# Substitutions in a minibinder against YhcF

A protein surface that mixes aromatic rings, charged side chains and exposed backbone poses a problem of compromise. A binder gains by covering nonpolar groups, but every polar group it shields from water needs a new partner. The site considered here is such a surface, on YhcF, a DNA-binding transcriptional regulator of the GntR family. All structures and outcomes below are computed predictions, and real binding may differ.

Target sequence: MIDEGKPIFVQIAEQIEDDIIDGVYPAETQVPSTNEFAAFYRINPATAGKGVNLLVDDGILYKKRGIGMFVSDGARERLVAKRRDAFSDEYLRPLLAEAAKLGIGAEQLTRMIQTAADERPATPHIQTTPTASPSKGVSA

Starting minibinder, 87 residues: PPGETPAERAARIRPLMDRLEPSLEAVAAGPDEPESNPAKVFLTTLRNFQAQDDPERFVVSARKKAENAKGLSEKVDRAVQAVLRSV

The binder's helix 2 lies across target residues E36, A39 and F40, which are helical, and reaches the target loop from G23 to P26. Its helix 3 also meets target F40 and forms salt bridges with target D18 and D19. The binder loop that follows lies against target R42. Each trial makes one substitution in the incumbent, the best design so far, and is judged against it.

## Trial 1: R57W

Carrying R57W, the binder is predicted to be far weaker than the incumbent. R57, on helix 3, only grazes target D22 and H125. Tryptophan replaces a flexible cation with a bulky ring system, and the variant has no reliable bound pose. The sparse original contacts do not explain so large a loss.

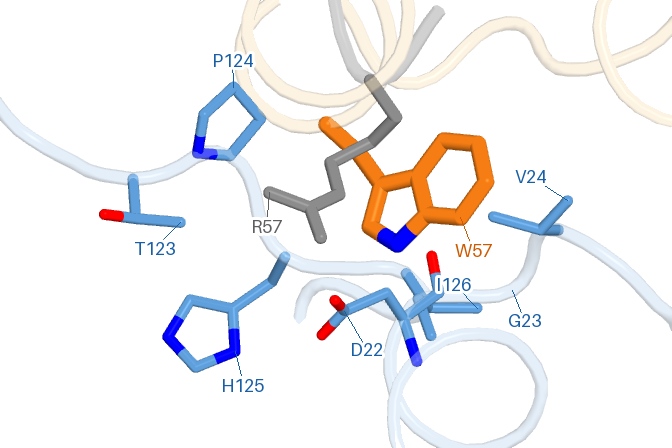
R57W laid onto the earlier design's pose near target D22 and H125, with the old side chain gray, the new one orange and target residues blue. Only one of the repeated predictions is pictured each time, with dashes for its possible hydrogen bonds; the text counts only contacts that most of the models share.

## Trial 2: V41S

For the V41S variant, we expect binding to be much weaker than the incumbent's. V41, on helix 2, nestles against target P32, E36 and F40. With serine, the binder cannot be placed with confidence. A small hydroxyl-bearing side chain probably fills this space poorly, and it costs more to remove from water.

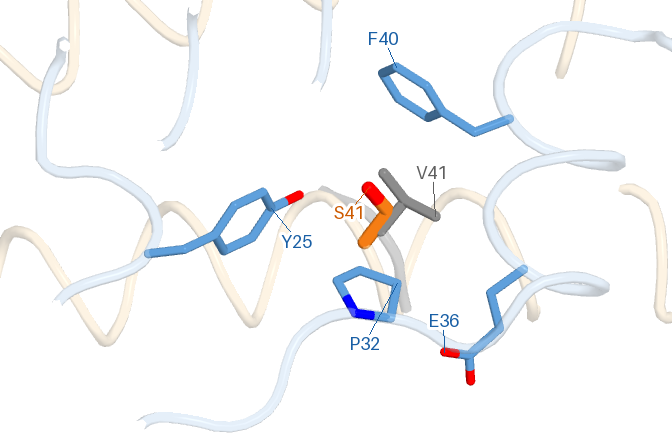
V41S with target Y25, P32, E36 and F40.

## Trial 3: R57K

If R57K goes ahead, the incumbent is predicted to remain the better binder by far. Lysine keeps the positive charge that arginine holds near target D22 and H125, yet no dependable complex emerges. Charge alone evidently does not determine what suits this position.

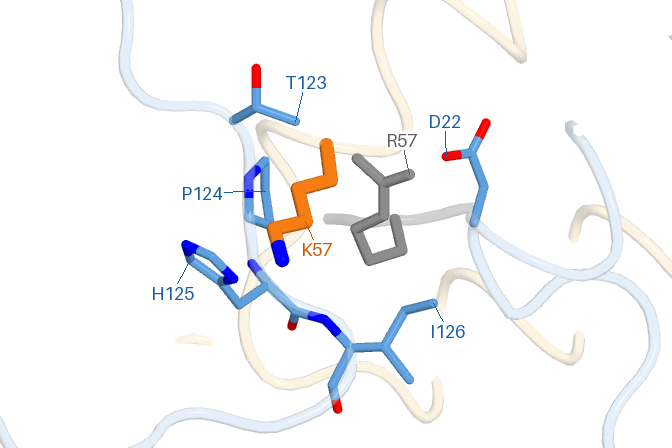
R57K laid onto the earlier design's pose, beside target D22, P124 and H125.

## Trial 4: R57I

In this model, R57I appears to leave the binder much worse at binding the target. Isoleucine is nonpolar and branches close to the backbone, where arginine is slender. The light contacts with target D22 and H125 give way to an uncertain pose, so the cause remains unclear.

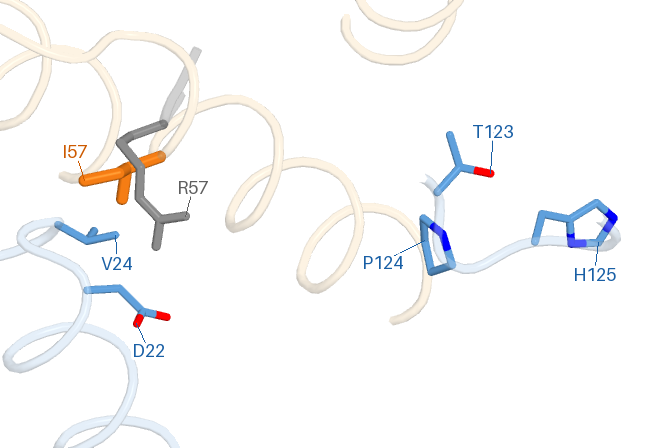
R57I with target D22, V24 and H125.

## Trial 5: K70Y

The K70Y variant is predicted to lose a great deal of affinity. K70, in the loop after helix 3, hydrogen-bonds to target R42 through its backbone. Tyrosine could in principle make the same bond, but the variant has no well-defined placement on the target. That bond therefore offers no direct explanation.

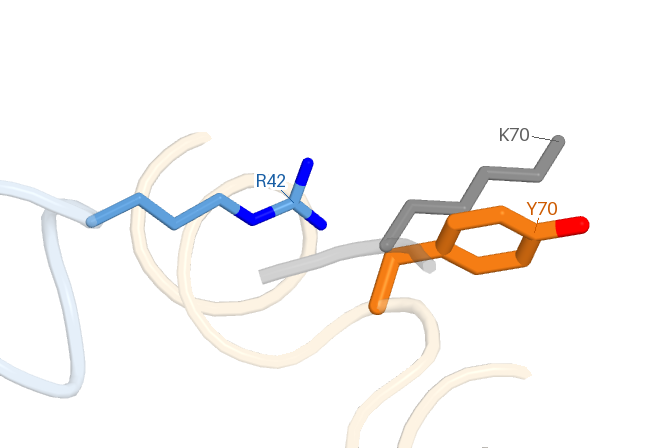
K70Y laid onto the earlier design's pose, next to target R42.

## Trial 6: G71Q

Versus the incumbent, G71Q is computed to bind far worse. G71, in the same loop, only brushes target R42, and the glutamine variant yields no trustworthy pose. Glycine can adopt backbone angles that strain other residues, so the loss may reflect the shape of the loop.

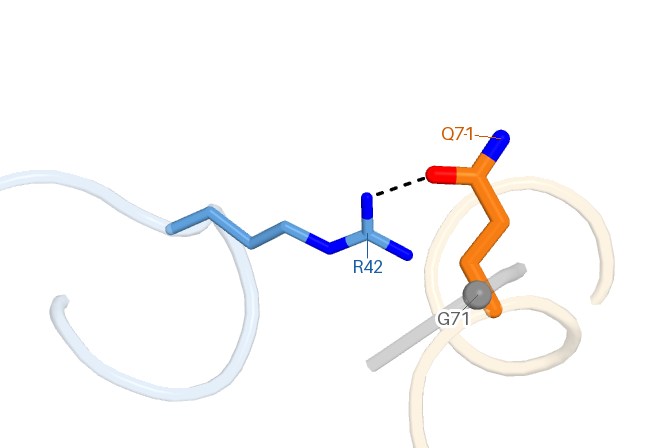
G71Q beside target R42.

## Trial 7: S61V

With S61V, the binder is predicted to be about as strong as the incumbent. On helix 3, serine scarcely reaches target V24, whereas valine packs against it, and binder K65 now does too. Meanwhile, binder K40 loses target E36, and binder V41 and T44 lose target P32. The gains and losses plausibly cancel, and the substitution is not kept.

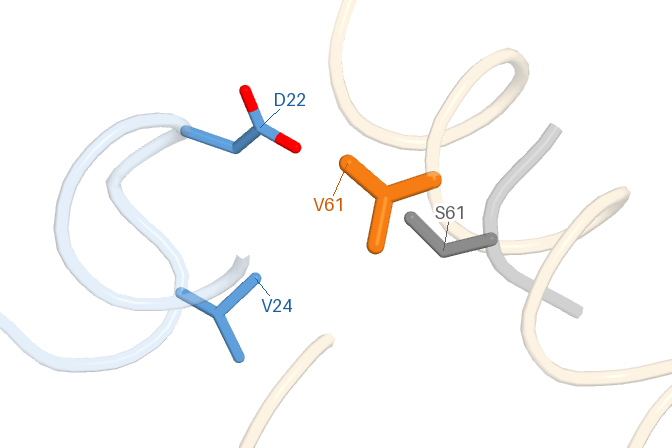
S61V with target D22 and V24.

## Trial 8: V41L

For V41L, we expect much weaker binding than the incumbent's. Leucine preserves the nonpolar character that valine presents to target P32, E36 and F40, but the variant cannot be positioned reliably. Since both the smaller serine and the longer leucine fare badly, this spot seems to select for valine's compact shape.

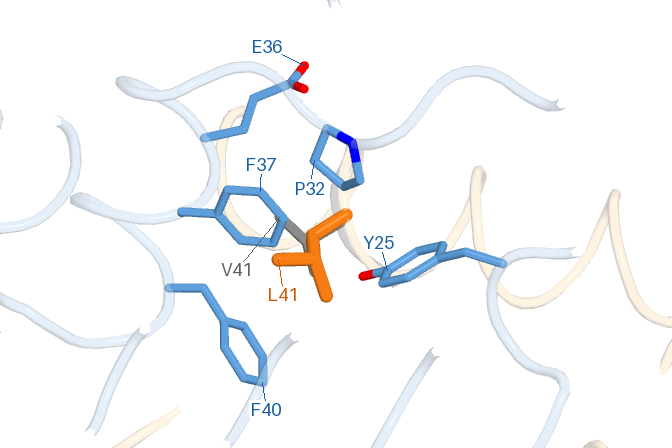
V41L among target Y25, P32, E36, F37 and F40.

## Trial 9: G71D

If G71D is made, the incumbent is expected to stay well ahead, binding far more strongly. An aspartate might seem a natural partner for target R42, which glycine only skims, but there is no credible pose to support a salt bridge. As with glutamine, adding a side chain may disturb the binder's loop.

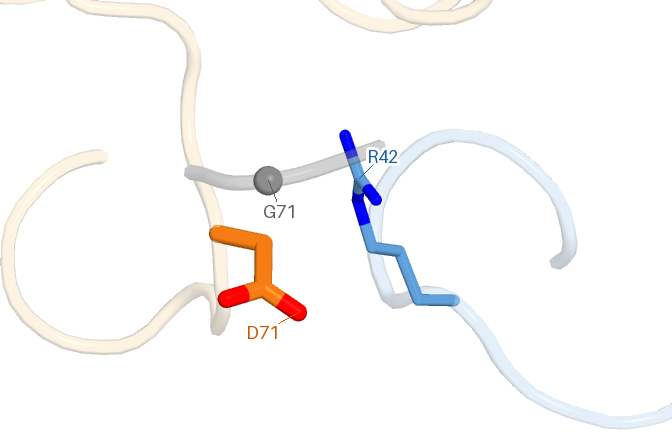
G71D beside target R42.

## Trial 10: N68Y

In the model, N68Y leaves the binder better at binding the target. N68, on helix 3, rests on target F40. Tyrosine keeps that contact, reaches target M1 and Y41, and hydrogen-bonds through its own backbone to target R42. Elsewhere, binder R57 gains a hydrogen bond to the backbone of target D22, while binder A69 loses its packing against F40.

A larger nonpolar surface probably suits the two target rings better than a small amide does. The N68Y variant becomes the incumbent.

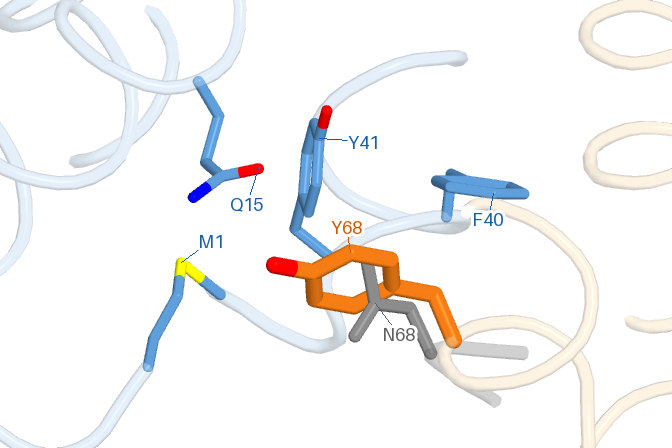
N68Y with target M1, Q15, F40 and Y41.

## Trial 11: A69R

The A69R variant is expected to lose affinity. A69, on helix 3, has only marginal contact with target R42. Arginine lies against target F40 and hydrogen-bonds to the backbone of target A39 and F40. Binder P38, V41 and Y68 also gain packing on target A39, E36 and Q15, respectively.

However, the new positive charge sits close to target R42. Repulsion, together with the cost of stripping water from arginine, may outweigh the added contacts. Alanine stays.

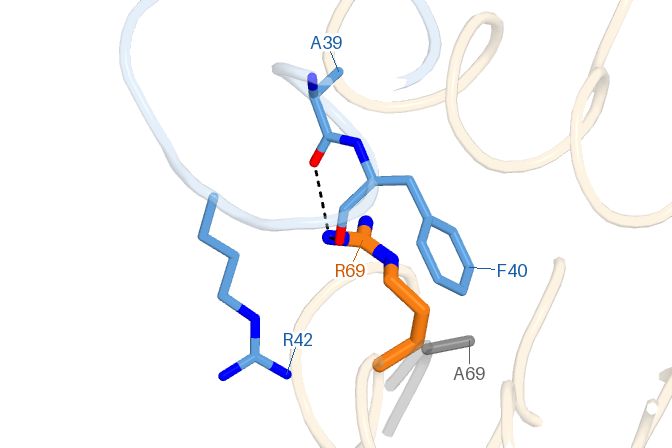
A69R with target A39, F40 and R42.

## Trial 12: Y68I

Versus the incumbent, Y68I is predicted to bind better. Isoleucine gives up target M1 but retains the packing on target F40 and Y41 and the backbone hydrogen bond to target R42. Binder A69 regains its contact with F40. Position 68 thus seems to benefit from nonpolar surface without needing a ring, and the smaller side chain may let its neighbour settle closer. I68 is carried forward.

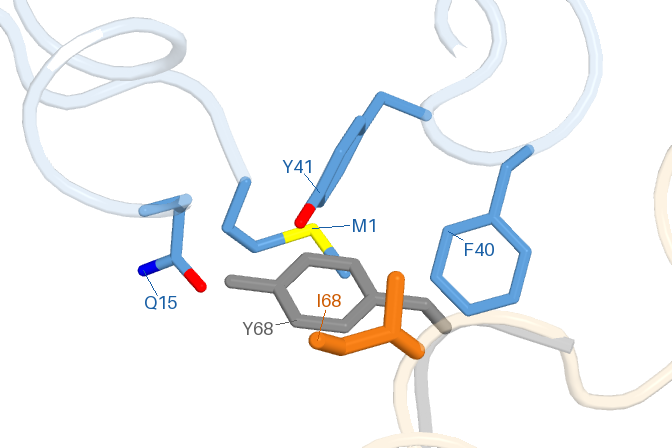
Y68I with target M1, Q15, F40 and Y41.

## Trial 13: F42I

Carrying F42I, the binder is modelled as far weaker than the incumbent. Both side chains reach target F40 from helix 2, and binder P38 gains contact with that ring. However, binder A69 and L72 lose it, and binder K64 loses a salt bridge with target D19. Exchanging a flat ring for a branched chain may shift how the two helices sit on the target. F42 is retained.

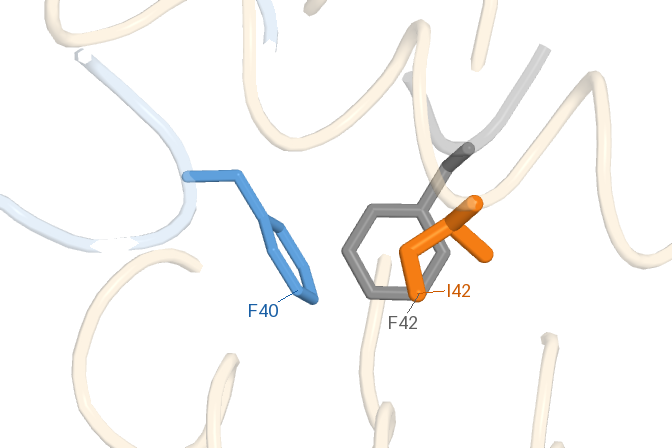
F42I beside target F40.

## Trial 14: P38L

For the P38L variant, we expect stronger binding than the incumbent's. In the incumbent, P38 on helix 2 makes only glancing contact with target F40, whereas leucine packs against the ring. Binder N37 trades target A39 for N35, and binder L72 loses its contact with F40. Leucine's longer reach probably covers the aromatic surface more effectively, and this variant becomes the incumbent.

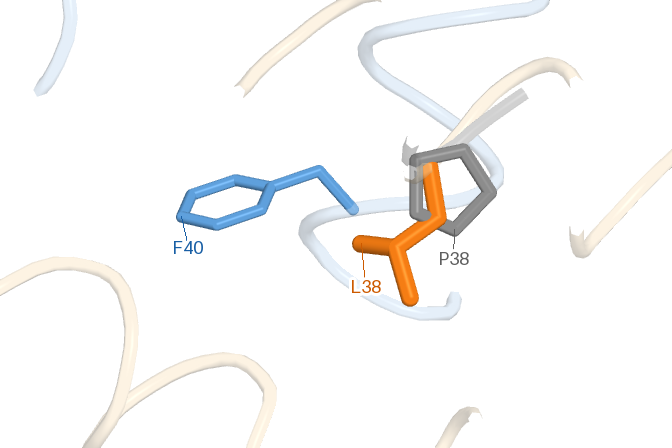
P38L beside target F40.

## Trial 15: N48I

If N48I goes ahead, the incumbent is predicted to be much the better binder. N48, on helix 2, hydrogen-bonds to the backbone of target V24 and touches target P26. Isoleucine packs along target V24, Y25 and P26, but its side chain cannot make that bond. Binder T45 also loses V24, binder F49 loses target G23, and binder Q52 loses its hydrogen bond to the G23 backbone. The amide, which is kept, likely holds this stretch of helix in register with the target loop.

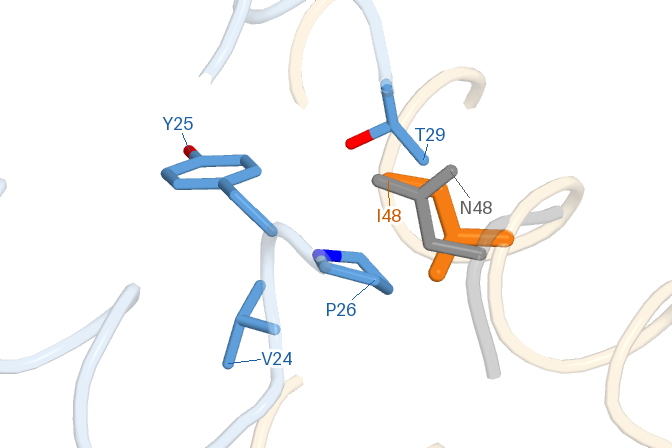
N48I with target V24, Y25, P26 and T29.

## Trial 16: R57A

In this model, R57A appears to leave the binder no better or worse at binding. Arginine's hydrogen bond to the backbone of target D22 disappears, and alanine makes no lasting contact, so that bond seems dispensable here. Tryptophan, lysine and isoleucine may bring penalties that alanine avoids, or the present interface may be more tolerant than the starting one. These trials cannot separate the two possibilities. The incumbent keeps R57.

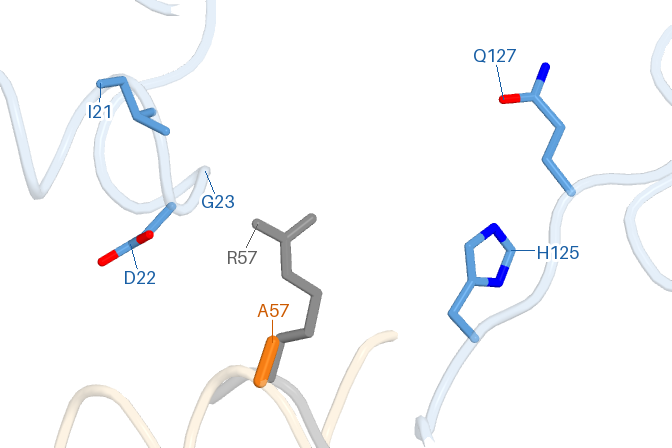
R57A with target I21, D22, G23 and H125.

## Trial 17: L72R

The L72R variant is predicted to keep roughly the incumbent's affinity. L72, in the binder's loop, leans on target R42. Arginine preserves that packing and adds hydrogen bonds to the backbone of target A39 and F40, but it brings a like charge close to R42. The bonds and the repulsion may offset each other, and leucine stays.

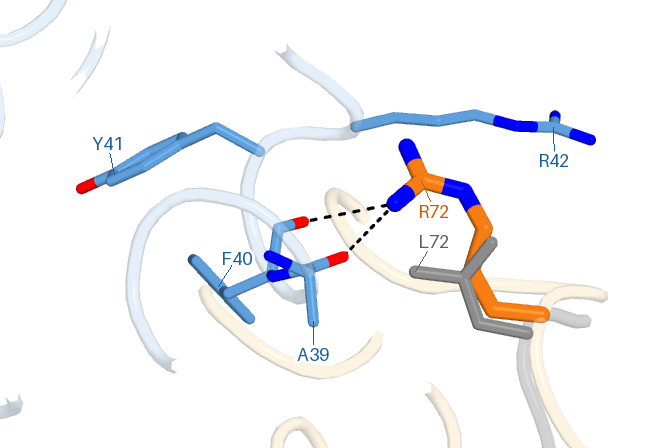
L72R with target A39, F40, Y41 and R42.

## The resulting design

The best design of the series carries P38L and N68I, the latter by way of tyrosine. It is predicted to bind far better than the starting design, and its interface is modelled with confidence.

Its sequence is: PPGETPAERAARIRPLMDRLEPSLEAVAAGPDEPESNLAKVFLTTLRNFQAQDDPERFVVSARKKAEIAKGLSEKVDRAVQAVLRSV

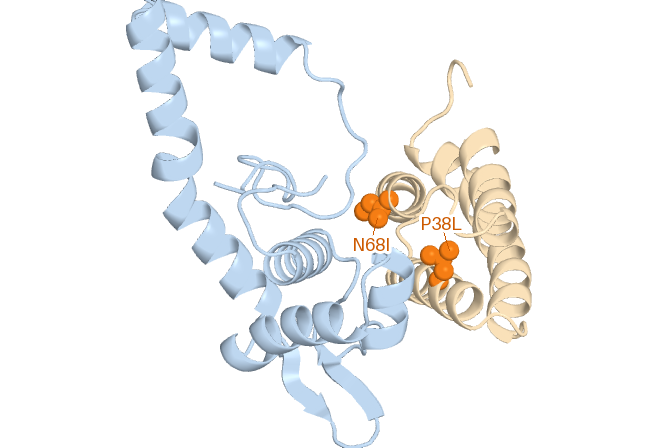
The whole final complex, with the target pale blue, the binder pale orange and the side chains that differ from the start as orange spheres.

## What this target wants from a binder

The predictions favor a nonpolar cluster around target F40, supplied by binder L38, V41, F42, I68 and A69. Shape matters within it: leucine is preferred to proline at 38, valine to serine or leucine at 41, and phenylalanine to isoleucine at 42. At 68, isoleucine ranks above tyrosine, and both rank above asparagine.

Along the target loop from G23 to P26, they favor a side chain that can hydrogen-bond to backbone, as binder N48 does. Binder Q52 makes a similar bond, and binder K65 pairs with target D19, although neither is tested by substitution.

The predictions also favor keeping binder K70 and G71, and they show no benefit from arginine at 69 or 72, close to target R42. At binder position 57, arginine serves throughout and alanine matches it alongside L38 and I68, whereas tryptophan, lysine and isoleucine are strongly disfavored in the starting design. Added contacts are best avoided when they displace a neighbour's hydrogen bond or crowd like charges together.